Mutational analysis of a minibinder against a TetR/AcrR family regulator

The target is a TetR/AcrR family transcriptional regulator from Actinomycetes.

Target sequence: MARPVDHEKRAELLAEVVEYLDRHGVAELSLRKAGAELGTSARMLVYYFGTKEALVAEALASTRPDVDTYFDAADDHEGLLAIALATWGEMVRGRQRRGVRLLLETMSLAARPKHPHRPFAVEQVQVWVGPLTTAFERLGHPHADAEARATALVSGLRGLALDRYVTRDPHRTDAAARTLIEAVIAERVPH

Starting binder sequence: MNEDELIIIDLFKQELKDISLNELKVLVIYALMFNGKPDLIKEVLKKKTKKELLELAKEILKKYPDALDIIVSDYKKHKSRFGFKSKGDENE

Predicted complex (target, then binder):
């Protein structure tokens, strides 16, 4: 083999990295320590993924669903509402819990001035806000209104998910998520 | 075709008899997402009646037999979490 990137080995290693980040978090990530624990090396992690920040970004992307597929299905406000409520379930009970927790930690670090994670954290906002803005536009909302509604949902539900992970209060946080989603996705004209 | 599937469908009808079409869509979409089948979400959203949606759920059950059990179990456990009110709970 001419030593090109082995996509199967890379994918297996990425899955192990996601597990490692779940156990150890992002803030103290050291490629040397991660390499040692994963039975590889910092040099191999750099070879496959580049920088530490690129590694975290790819780990986050690997846990994310196909957002466009979710929202392309909605042809009216009721459909979008149903998808948003189901997505909330994924974030707090489903397969997305680990990815969202990791994302929230990364965003917290990225909020510090000039933090190296910032470009990738901005991207993690855009990959959800963009498709959801498009979904609201297809429903007749002008761009500025669609973008504001999409931003409110993405950021608001992430805040409620964090509350849920910390307090473990499903009654209160499910009620709040439903309230937010219904208010934002309402058919009413904002004027 | 599976006898267990028929039993689950009957319980589904009994347990969720008073659920609205839209609430039922949310539960089915969640089960599809949980099982990694987002492609079917558009089919669910197209249904106009609970009867149509139950027929689609039956077809989903043939491929993903745990999906309906997840829906019913999740609804029973999370009635207060989603704000749904069961007819039976109100009559107690």
């Amino acid at each position: 083999m001419a030593r090109p990137v082995d996509h199967e080995k890379r994918a297996e290693l990425l899955a192990e990295v996601v597990e490692y980040l779940d156990r150890h978090g992002v803030a103290e990530l050291s490629l040397r320590k991660a390499g040692a624990e994963l039975g590889t090396s910092a040099r191999m992690l750099v070879y496959y993924f580049g920088t530490k920040e690129a590694l975290v970004a790819e780990a986050l992307a690997s846990t994310r669903p196909d957002v466009d597929t979710y929202f392309d299905a909605a042809d009216d406000h009721e459909g979008l509402l149903a998808i948003a409520l189901a997505t909330w379930g994924e974030m707090v009970r489903g397969r997305q819990r680990r990815g969202v927790r990791l994302l929230l930690e990364t965003m917290s670090l990225a909020a510090r001035p000039k933090h190296p994670h910032r470009p990738f954290a901005v991207e993690q906002v855009q990959v959800w806000v963009g498709p959801l803005t498009t979904a609201f536009e297809r429903l007749g909302h002008p761009h500025a209104d669609a973008e504001a509604r999409a931003t409110a949902l993405v950021s608001g539900l992430r805040g409620l998910a964090l509350d849920r992970y910390v307090t473990r209060d499903p009654h209160r946080t499910d009620a709040a998520a439903r309230t937010l989603i219904e208010a934002v996705i309402a058919e009413r004209v904002p004027h | 075709m599976n006898e267990d599937e028929l039993i689950i469908i009957d319980l589904f009808k009994q347990e969720l008899k008073d659920i609205s079409l839209n609430e039922l869509k949310v539960l089915v979409i969640y089960a599809l997402m949980f099982n990694g089948k987002p492609d079917l979400i558009k089919e669910v959203l197209k249904k106009k009646t609970k009867k149509e949606l139950l027929e689609l759920a039956k077809e989903i059950l043939k491929k993903y037999p745990d999906a309906l059990d997840i829906i019913v179990s999740d609804y029973k456990k999370h009635k207060s979490r989603f704000g749904f009110k069961s007819k039976g709970d109100e009559n107690e």

All structures and binding effects described here, however plausible, are computed predictions and have not been measured.

Mutant 1 introduces Leu45→Ser/His78→Trp into the starting binder, which serves as the initial working design. Leu45, in helix 3, rests against target Ala73, Gly79 and Ile83, and His78, in helix 5, lies along target Arg93. Predicted affinity decreases sharply, and no reliable binding mode emerges. Serine is probably too small and polar to cover this nonpolar patch, although the bulky tryptophan may share responsibility.

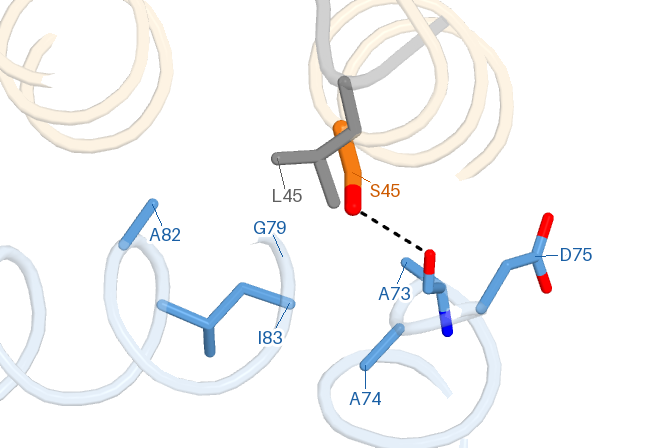
Leu45→Ser near target Ala73, Gly79 and Ile83, with the old side chain in gray, the new one in orange and target residues in blue. Here and below, any dashes link polar atoms that lie close in one sampled model; the description keeps to bonds found in a majority of the models.

Mutant 2 carries Phe84→Leu, in a binder loop where the phenylalanine only grazes target Arg178. It scores above the starting binder and becomes the working design. Leu84 settles against target Arg93, while binder His78 loses its contact there. The smaller side chain may fit more easily along the arginine's aliphatic stem.

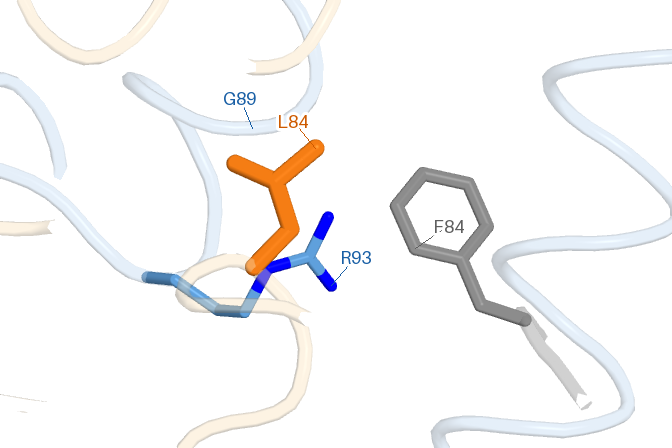
Phe84→Leu near target Gly89 and Arg93, with the old binder superposed on the new pose.

In mutant 3, the mutations are Val26→Ala/Ser86→Met. Val26, in helix 2, touches target Ala82, Leu85 and Ala86, whereas the loop residue Ser86 has no stable partner. The mutant ranks far worse than the working design and cannot be placed on the target with confidence. Trimming the valine plausibly leaves a gap in the hydrophobic interface, but its effect is not separated from that of the methionine.

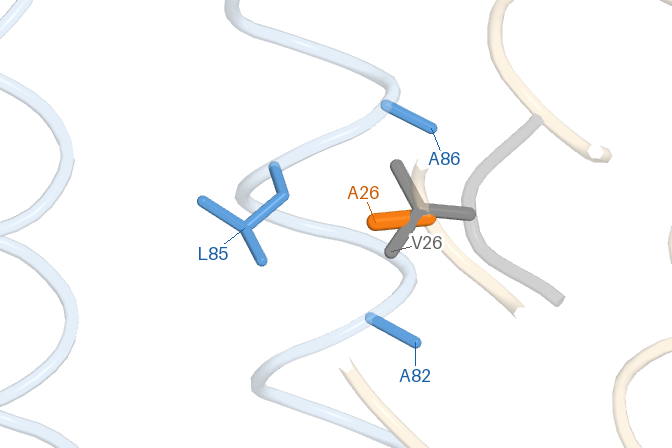
Val26→Ala near target Ala82, Leu85 and Ala86.

Mutant 4 combines Asn22→Asp/Leu84→Ile. Asn22, in helix 2, makes marginal contact with target Glu78, and Leu84 leans on target Arg93. A large decrease in predicted affinity follows, with no well-defined complex. Aspartate could be repelled by the nearby glutamate, and isoleucine, which branches close to the backbone, could fit the arginine poorly. Either or both may be responsible.

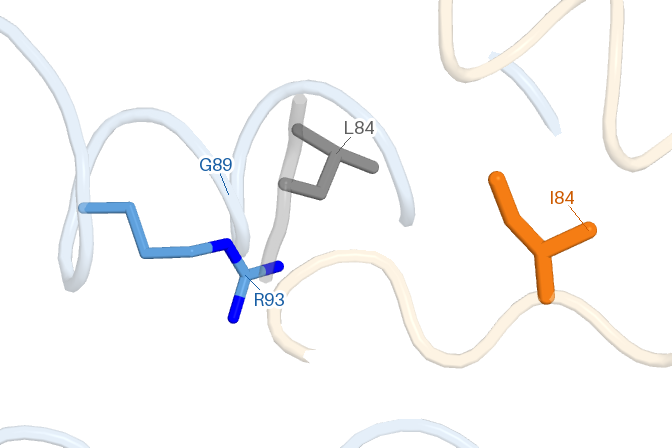
Leu84→Ile near target Gly89 and Arg93, with the mutant superposed on the earlier pose.

Tyr30→Pro/Ile41→Glu, mutant 5, alters both helix 2 and helix 3. Tyr30 spans target Ala86, Gly89, Glu90 and Gly94, and Ile41 meets target Ala73 and Ile83. This mutant scores far below the working design. It docks differently, with Pro30 against target Leu85 and Arg178 and Glu41 in a salt bridge with target Arg93. Proline disrupts helices and a charge is costly on a nonpolar surface, so either mutation could undo the original arrangement.

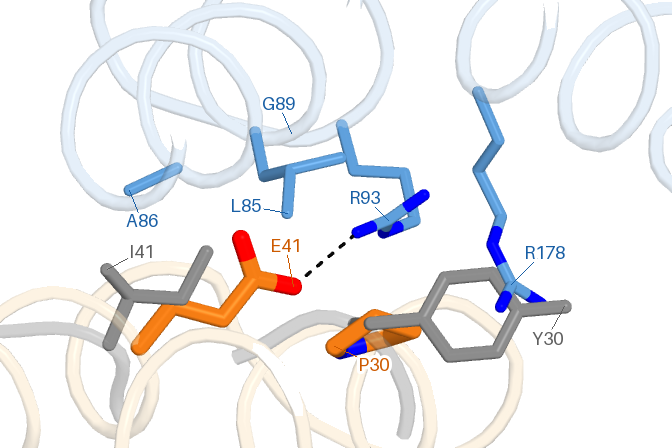
Tyr30→Pro/Ile41→Glu near target Leu85, Arg93 and Arg178, with the old binder superposed on the new pose.

Mutant 6 has the single mutation Leu45→Phe, at the residue covering target Ala73, Gly79 and Ile83. Predicted affinity decreases steeply, and the binder's placement becomes uncertain. Because phenylalanine is also hydrophobic, the site appears to select for shape, and a rigid ring may not fit where leucine does.

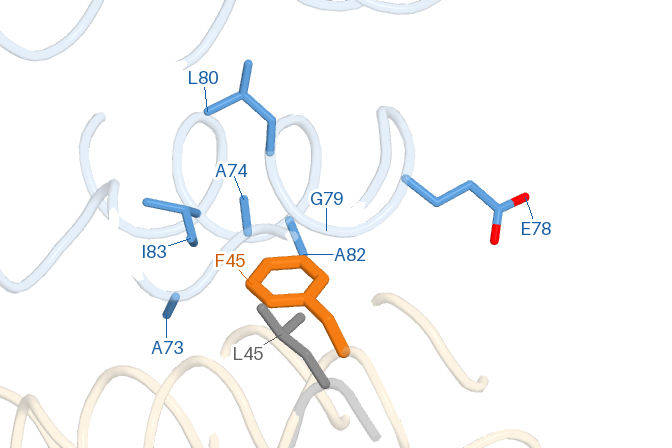
Leu45→Phe near target Ala73, Gly79 and Ile83, with the mutant superposed on the earlier pose.

Mutant 7 pairs Glu23→Lys/Met33→Ile, both in helix 2. Glu23 forms a salt bridge with target Arg178, and Met33 lies across target Tyr70, Ala86 and Glu90. The pair ranks worse than the working design. In a different pose, Lys23 touches target Glu78, while Ile33 contacts target Trp88 and makes a backbone hydrogen bond to target Arg93. Charge reversal and the loss of methionine's reach are both plausible causes.

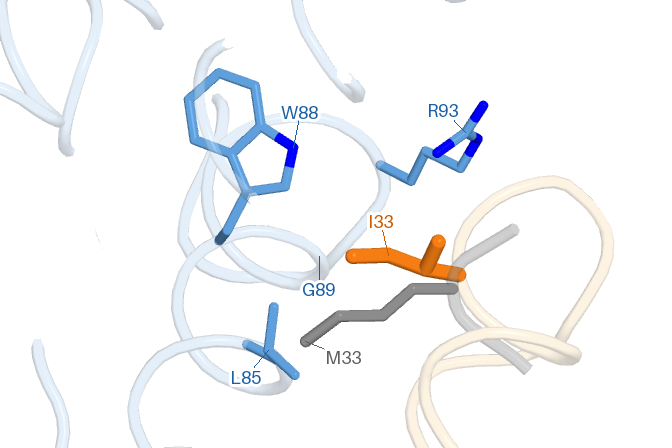
Met33→Ile near target Trp88 and Arg93, with the old binder superposed on the new pose.

Mutant 8 contains Tyr30→Asp/Leu45→Met. The tyrosine covers the target surface from Ala86 to Gly94, and the leucine sits over target Ala73, Gly79 and Ile83. The result scores well below the working design and yields no dependable pose. Aspartate removes a broad aromatic surface and brings negative charge near target Glu90, which is probably unfavorable. Whether methionine alone would be tolerated is unresolved.

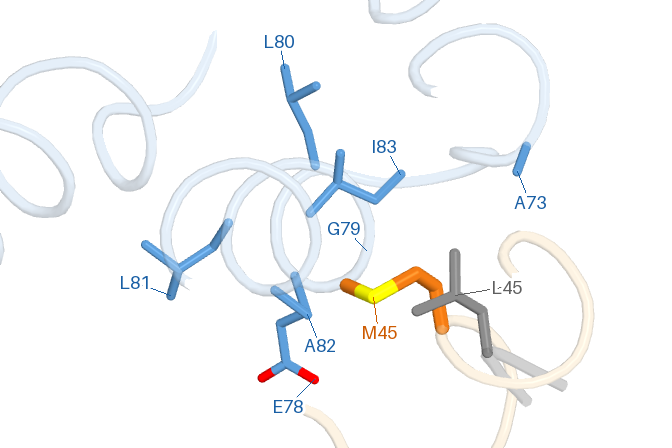
Leu45→Met near target Ala73, Gly79 and Ile83, with the mutant superposed on the earlier pose.

The mutations in mutant 9 are Phe34→Glu/Leu45→Ser. Phe34, in helix 2, contacts target Gly94 and Arg95 and makes backbone hydrogen bonds with target Glu90 and Arg95; Leu45 again lies on the patch around target Gly79. Predicted affinity decreases greatly, and no convincing complex forms. Ser45, shared with mutant 1, is a likely contributor, although Glu34 might also be repelled by target Glu90.

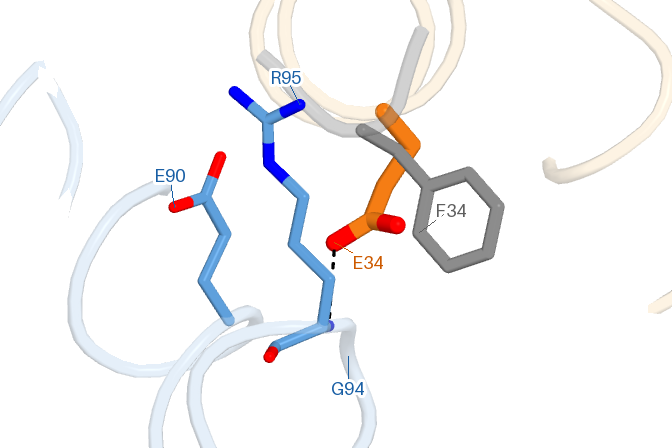
Phe34→Glu near target Glu90, Gly94 and Arg95.

Mutant 10 carries Leu45→Ile, exchanging the residue that contacts target Ala73, Gly79 and Ile83 for its isomer. It ranks much worse than the working design, and its position on the target is poorly defined. Size and hydrophobicity are essentially unchanged, which suggests that the location of the side-chain branch matters, whether for the fit or for the stability of helix 3.

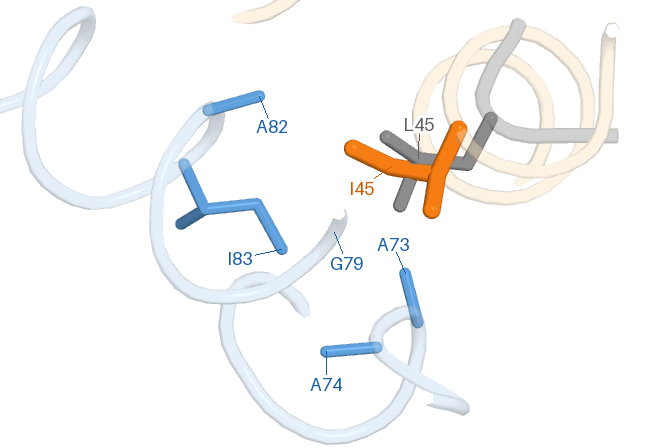
Leu45→Ile near target Ala73, Gly79 and Ile83, with the mutant superposed on the earlier pose.

In mutant 11, Met33→Val replaces the side chain that reaches target Tyr70, Ala86 and Glu90. The decrease in predicted affinity is large. The binder adopts another pose, with Val33 against target Gly89 and a backbone hydrogen bond to target Arg93. Isoleucine here also accompanied a changed pose, so shorter, β-branched residues seem unable to stand in for the long, flexible methionine.

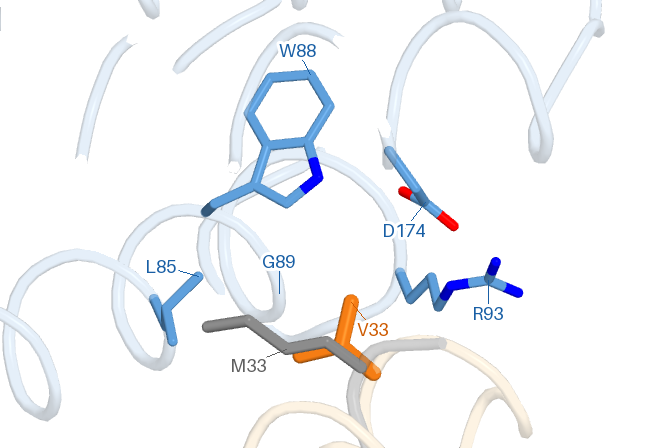
Met33→Val near target Gly89 and Arg93, with the old binder superposed on the new pose.

Mutant 12 introduces Val26→Glu/Asp39→Asn. Val26 nestles among target Ala82, Leu85 and Ala86, while Asp39, in helix 3, just brushes target Thr69. It scores far below the working design, with no trustworthy docking arrangement. Burying a carboxylate among nonpolar residues is the likelier cause, though it is not isolated. Together with mutant 3, this suggests that position 26 needs some hydrophobic bulk.

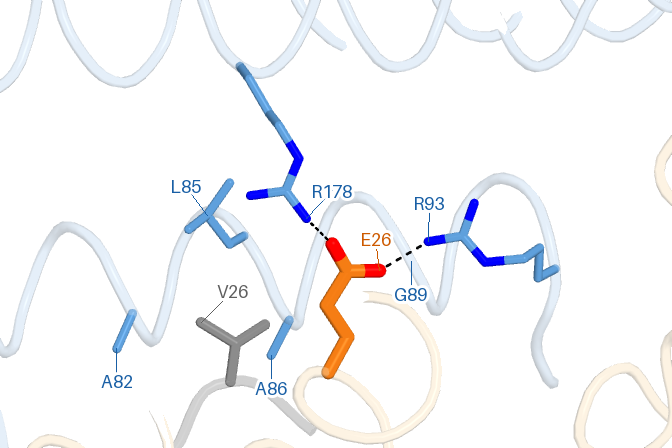
Val26→Glu near target Ala82, Leu85 and Ala86.

Phe34→His/Arg81→Tyr make up mutant 13. Phe34 lies beside target Glu90, Gly94 and Arg95, and the loop residue Arg81 has no lasting target contact. Predicted affinity increases, and both mutations enter the working design.

The pose shifts, and binder His78 returns to target Arg93. His34 stays against the same target residues and adds a side-chain hydrogen bond to Glu90. Tyr81 contacts target Leu85, Trp88 and Asp174, hydrogen bonds to the Leu85 backbone, and forms a backbone hydrogen bond with target Arg178. Rings with polar groups may suit these mixed surfaces, but the gain cannot be assigned to either mutation alone.

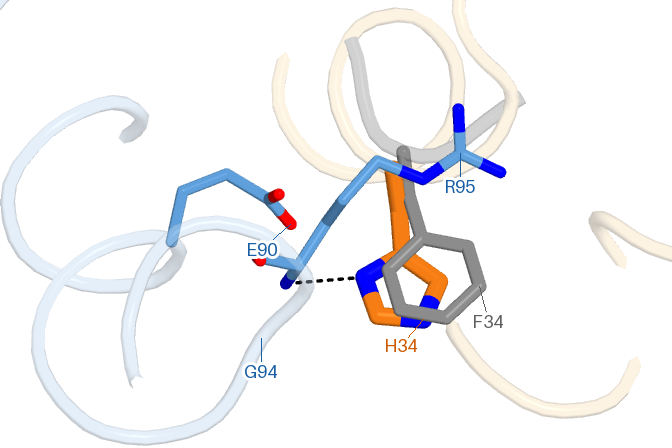
Phe34→His near target Glu90, Gly94 and Arg95.

Mutant 14 combines Leu45→Tyr/Lys85→Glu. Leu45 covers target Ala73, Gly79 and Ile83, and Lys85 is a loop residue without a consistent partner. This combination ranks far worse than the working design. Tyr45 keeps the leucine's contacts and adds a hydrogen bond to the backbone of target Gly79, but binder Lys42 loses its salt bridge with target Asp75. The ring may strain the local fit, as inferred for phenylalanine. Glu85 remains free of stable contacts, though an effect of its charge is not excluded.

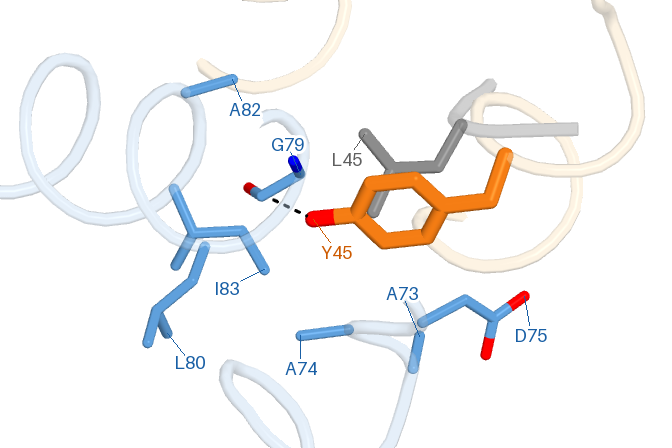
Leu45→Tyr near target Ala73, Asp75, Gly79 and Ile83.

Mutant 15 carries Asp66→Glu/Ser86→Ile, at two loop positions that make no persistent contact with the target. It scores far above the working design and replaces it. Neither new side chain engages the target. Elsewhere, binder Glu23 regains its salt bridge with target Arg178, and binder Ser80 forms backbone and side-chain hydrogen bonds with target Arg93. His34 loses its hydrogen bond to target Glu90 and its contact with target Gly94, and Tyr81 leaves target Asp174. An indirect effect on loop conformation is possible, but the contacts do not explain how either mutation helps.

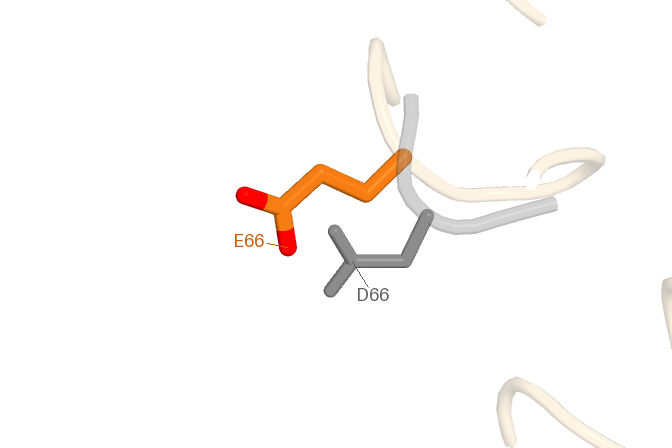
Asp66→Glu, with no target residue close enough to be shown.

Mutant 16 pairs Glu23→Ala/Lys42→Thr. Glu23 is salt-bridged to target Arg178, and Lys42, in helix 3, rests on target Ala73. Predicted affinity decreases substantially. Ala23 has no stable partner, and Thr42 scarcely reaches target Ala73. Binder Pro38 loses target Thr69 and Tyr70, and binder Ile41 also loses Tyr70. His34 and Tyr81 recover contacts with target Glu90 and Leu85, respectively, but these evidently do not offset the missing salt bridge and looser helix 3 packing.

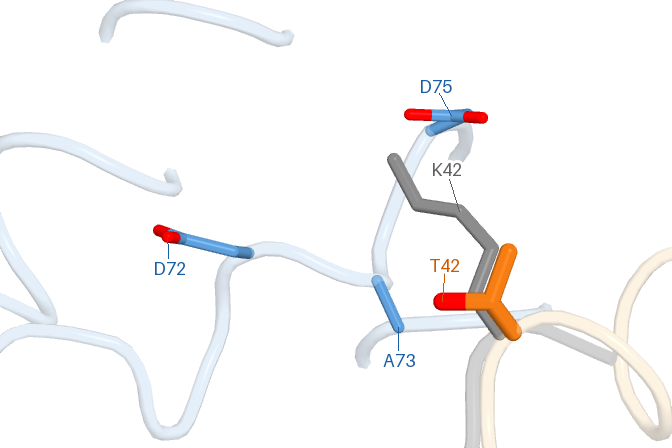
Lys42→Thr near target Asp72, Ala73 and Asp75.

In mutant 17, Gly36→Pro alters the loop between helices 2 and 3, where the glycine makes only glancing contact with target Arg95. The mutant ranks much worse than the working design. Pro36 meets target Pro65 and Tyr70 in a shifted pose, while binder Asn22, Met33 and Pro38 lose their interactions with target Glu78, Ala86 and Thr69, respectively. The turn probably needs backbone angles that glycine allows and proline does not.

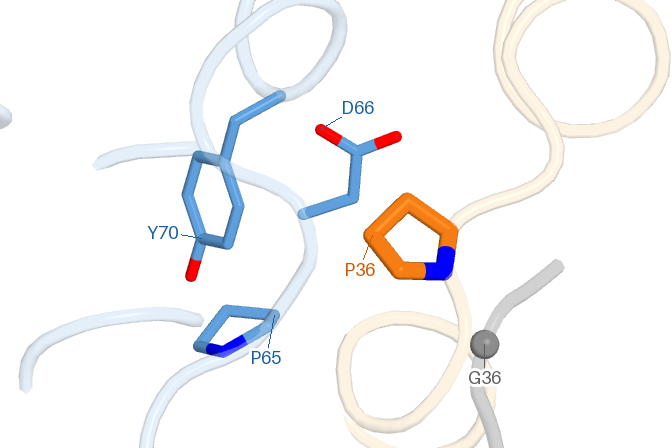
Gly36→Pro near target Pro65, Asp66 and Tyr70, with the old binder superposed on the new pose.

The best design overall is mutant 15, which differs from the starting binder by Phe34→His/Asp66→Glu/Arg81→Tyr/Phe84→Leu/Ser86→Ile. It ranks far better than the start, and its interface is predicted with confidence. None of the mutated residues is among its main contacts, so their benefit may be largely indirect.

Final binder sequence: MNEDELIIIDLFKQELKDISLNELKVLVIYALMHNGKPDLIKEVLKKKTKKELLELAKEILKKYPEALDIIVSDYKKHKSYFGLKIKGDENE

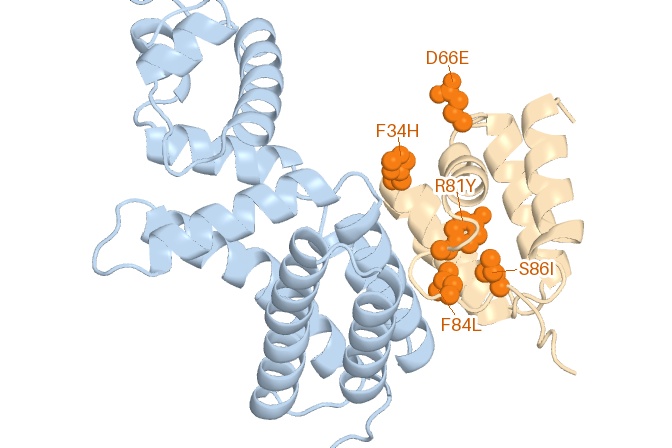
The final complex, with the target in pale blue, the binder in pale orange and side chains that differ from the start as orange spheres.

The predictions favor a closely fitted nonpolar face on binder helices 2 and 3, laid over the target's alanine- and glycine-rich surface. The clearest preferences are for leucine at position 45, over target Ala73, Gly79 and Ile83, and flexible methionine at position 33, reaching target Tyr70, Ala86 and Glu90, with glycine at position 36 between the helices. Paired mutations give weaker support for a compact hydrophobic residue at 26, against target Ala82, Leu85 and Ala86, an aromatic at 30, across target Ala86 and Gly89, and an aliphatic residue at 41, against target Ile83. Binder Ile29, Pro38 and Lys42 complete this face.

Around it, the favored arrangement has binder Asn22 hydrogen bonded to target Glu78, an acidic residue at 23 opposite target Arg178, and binder His78 and Ser80 engaging target Arg93. Binder Phe82 covers target Trp88 and Gly89, and Gly83 makes a backbone hydrogen bond with target Asp174. The models disfavor charges or much smaller residues in the nonpolar face, proline at 30 or 36, β-branching at 33 or 45, and rings at 45. Position 34 and the binder's loop from 81 to 86 appear to offer the most room for variation.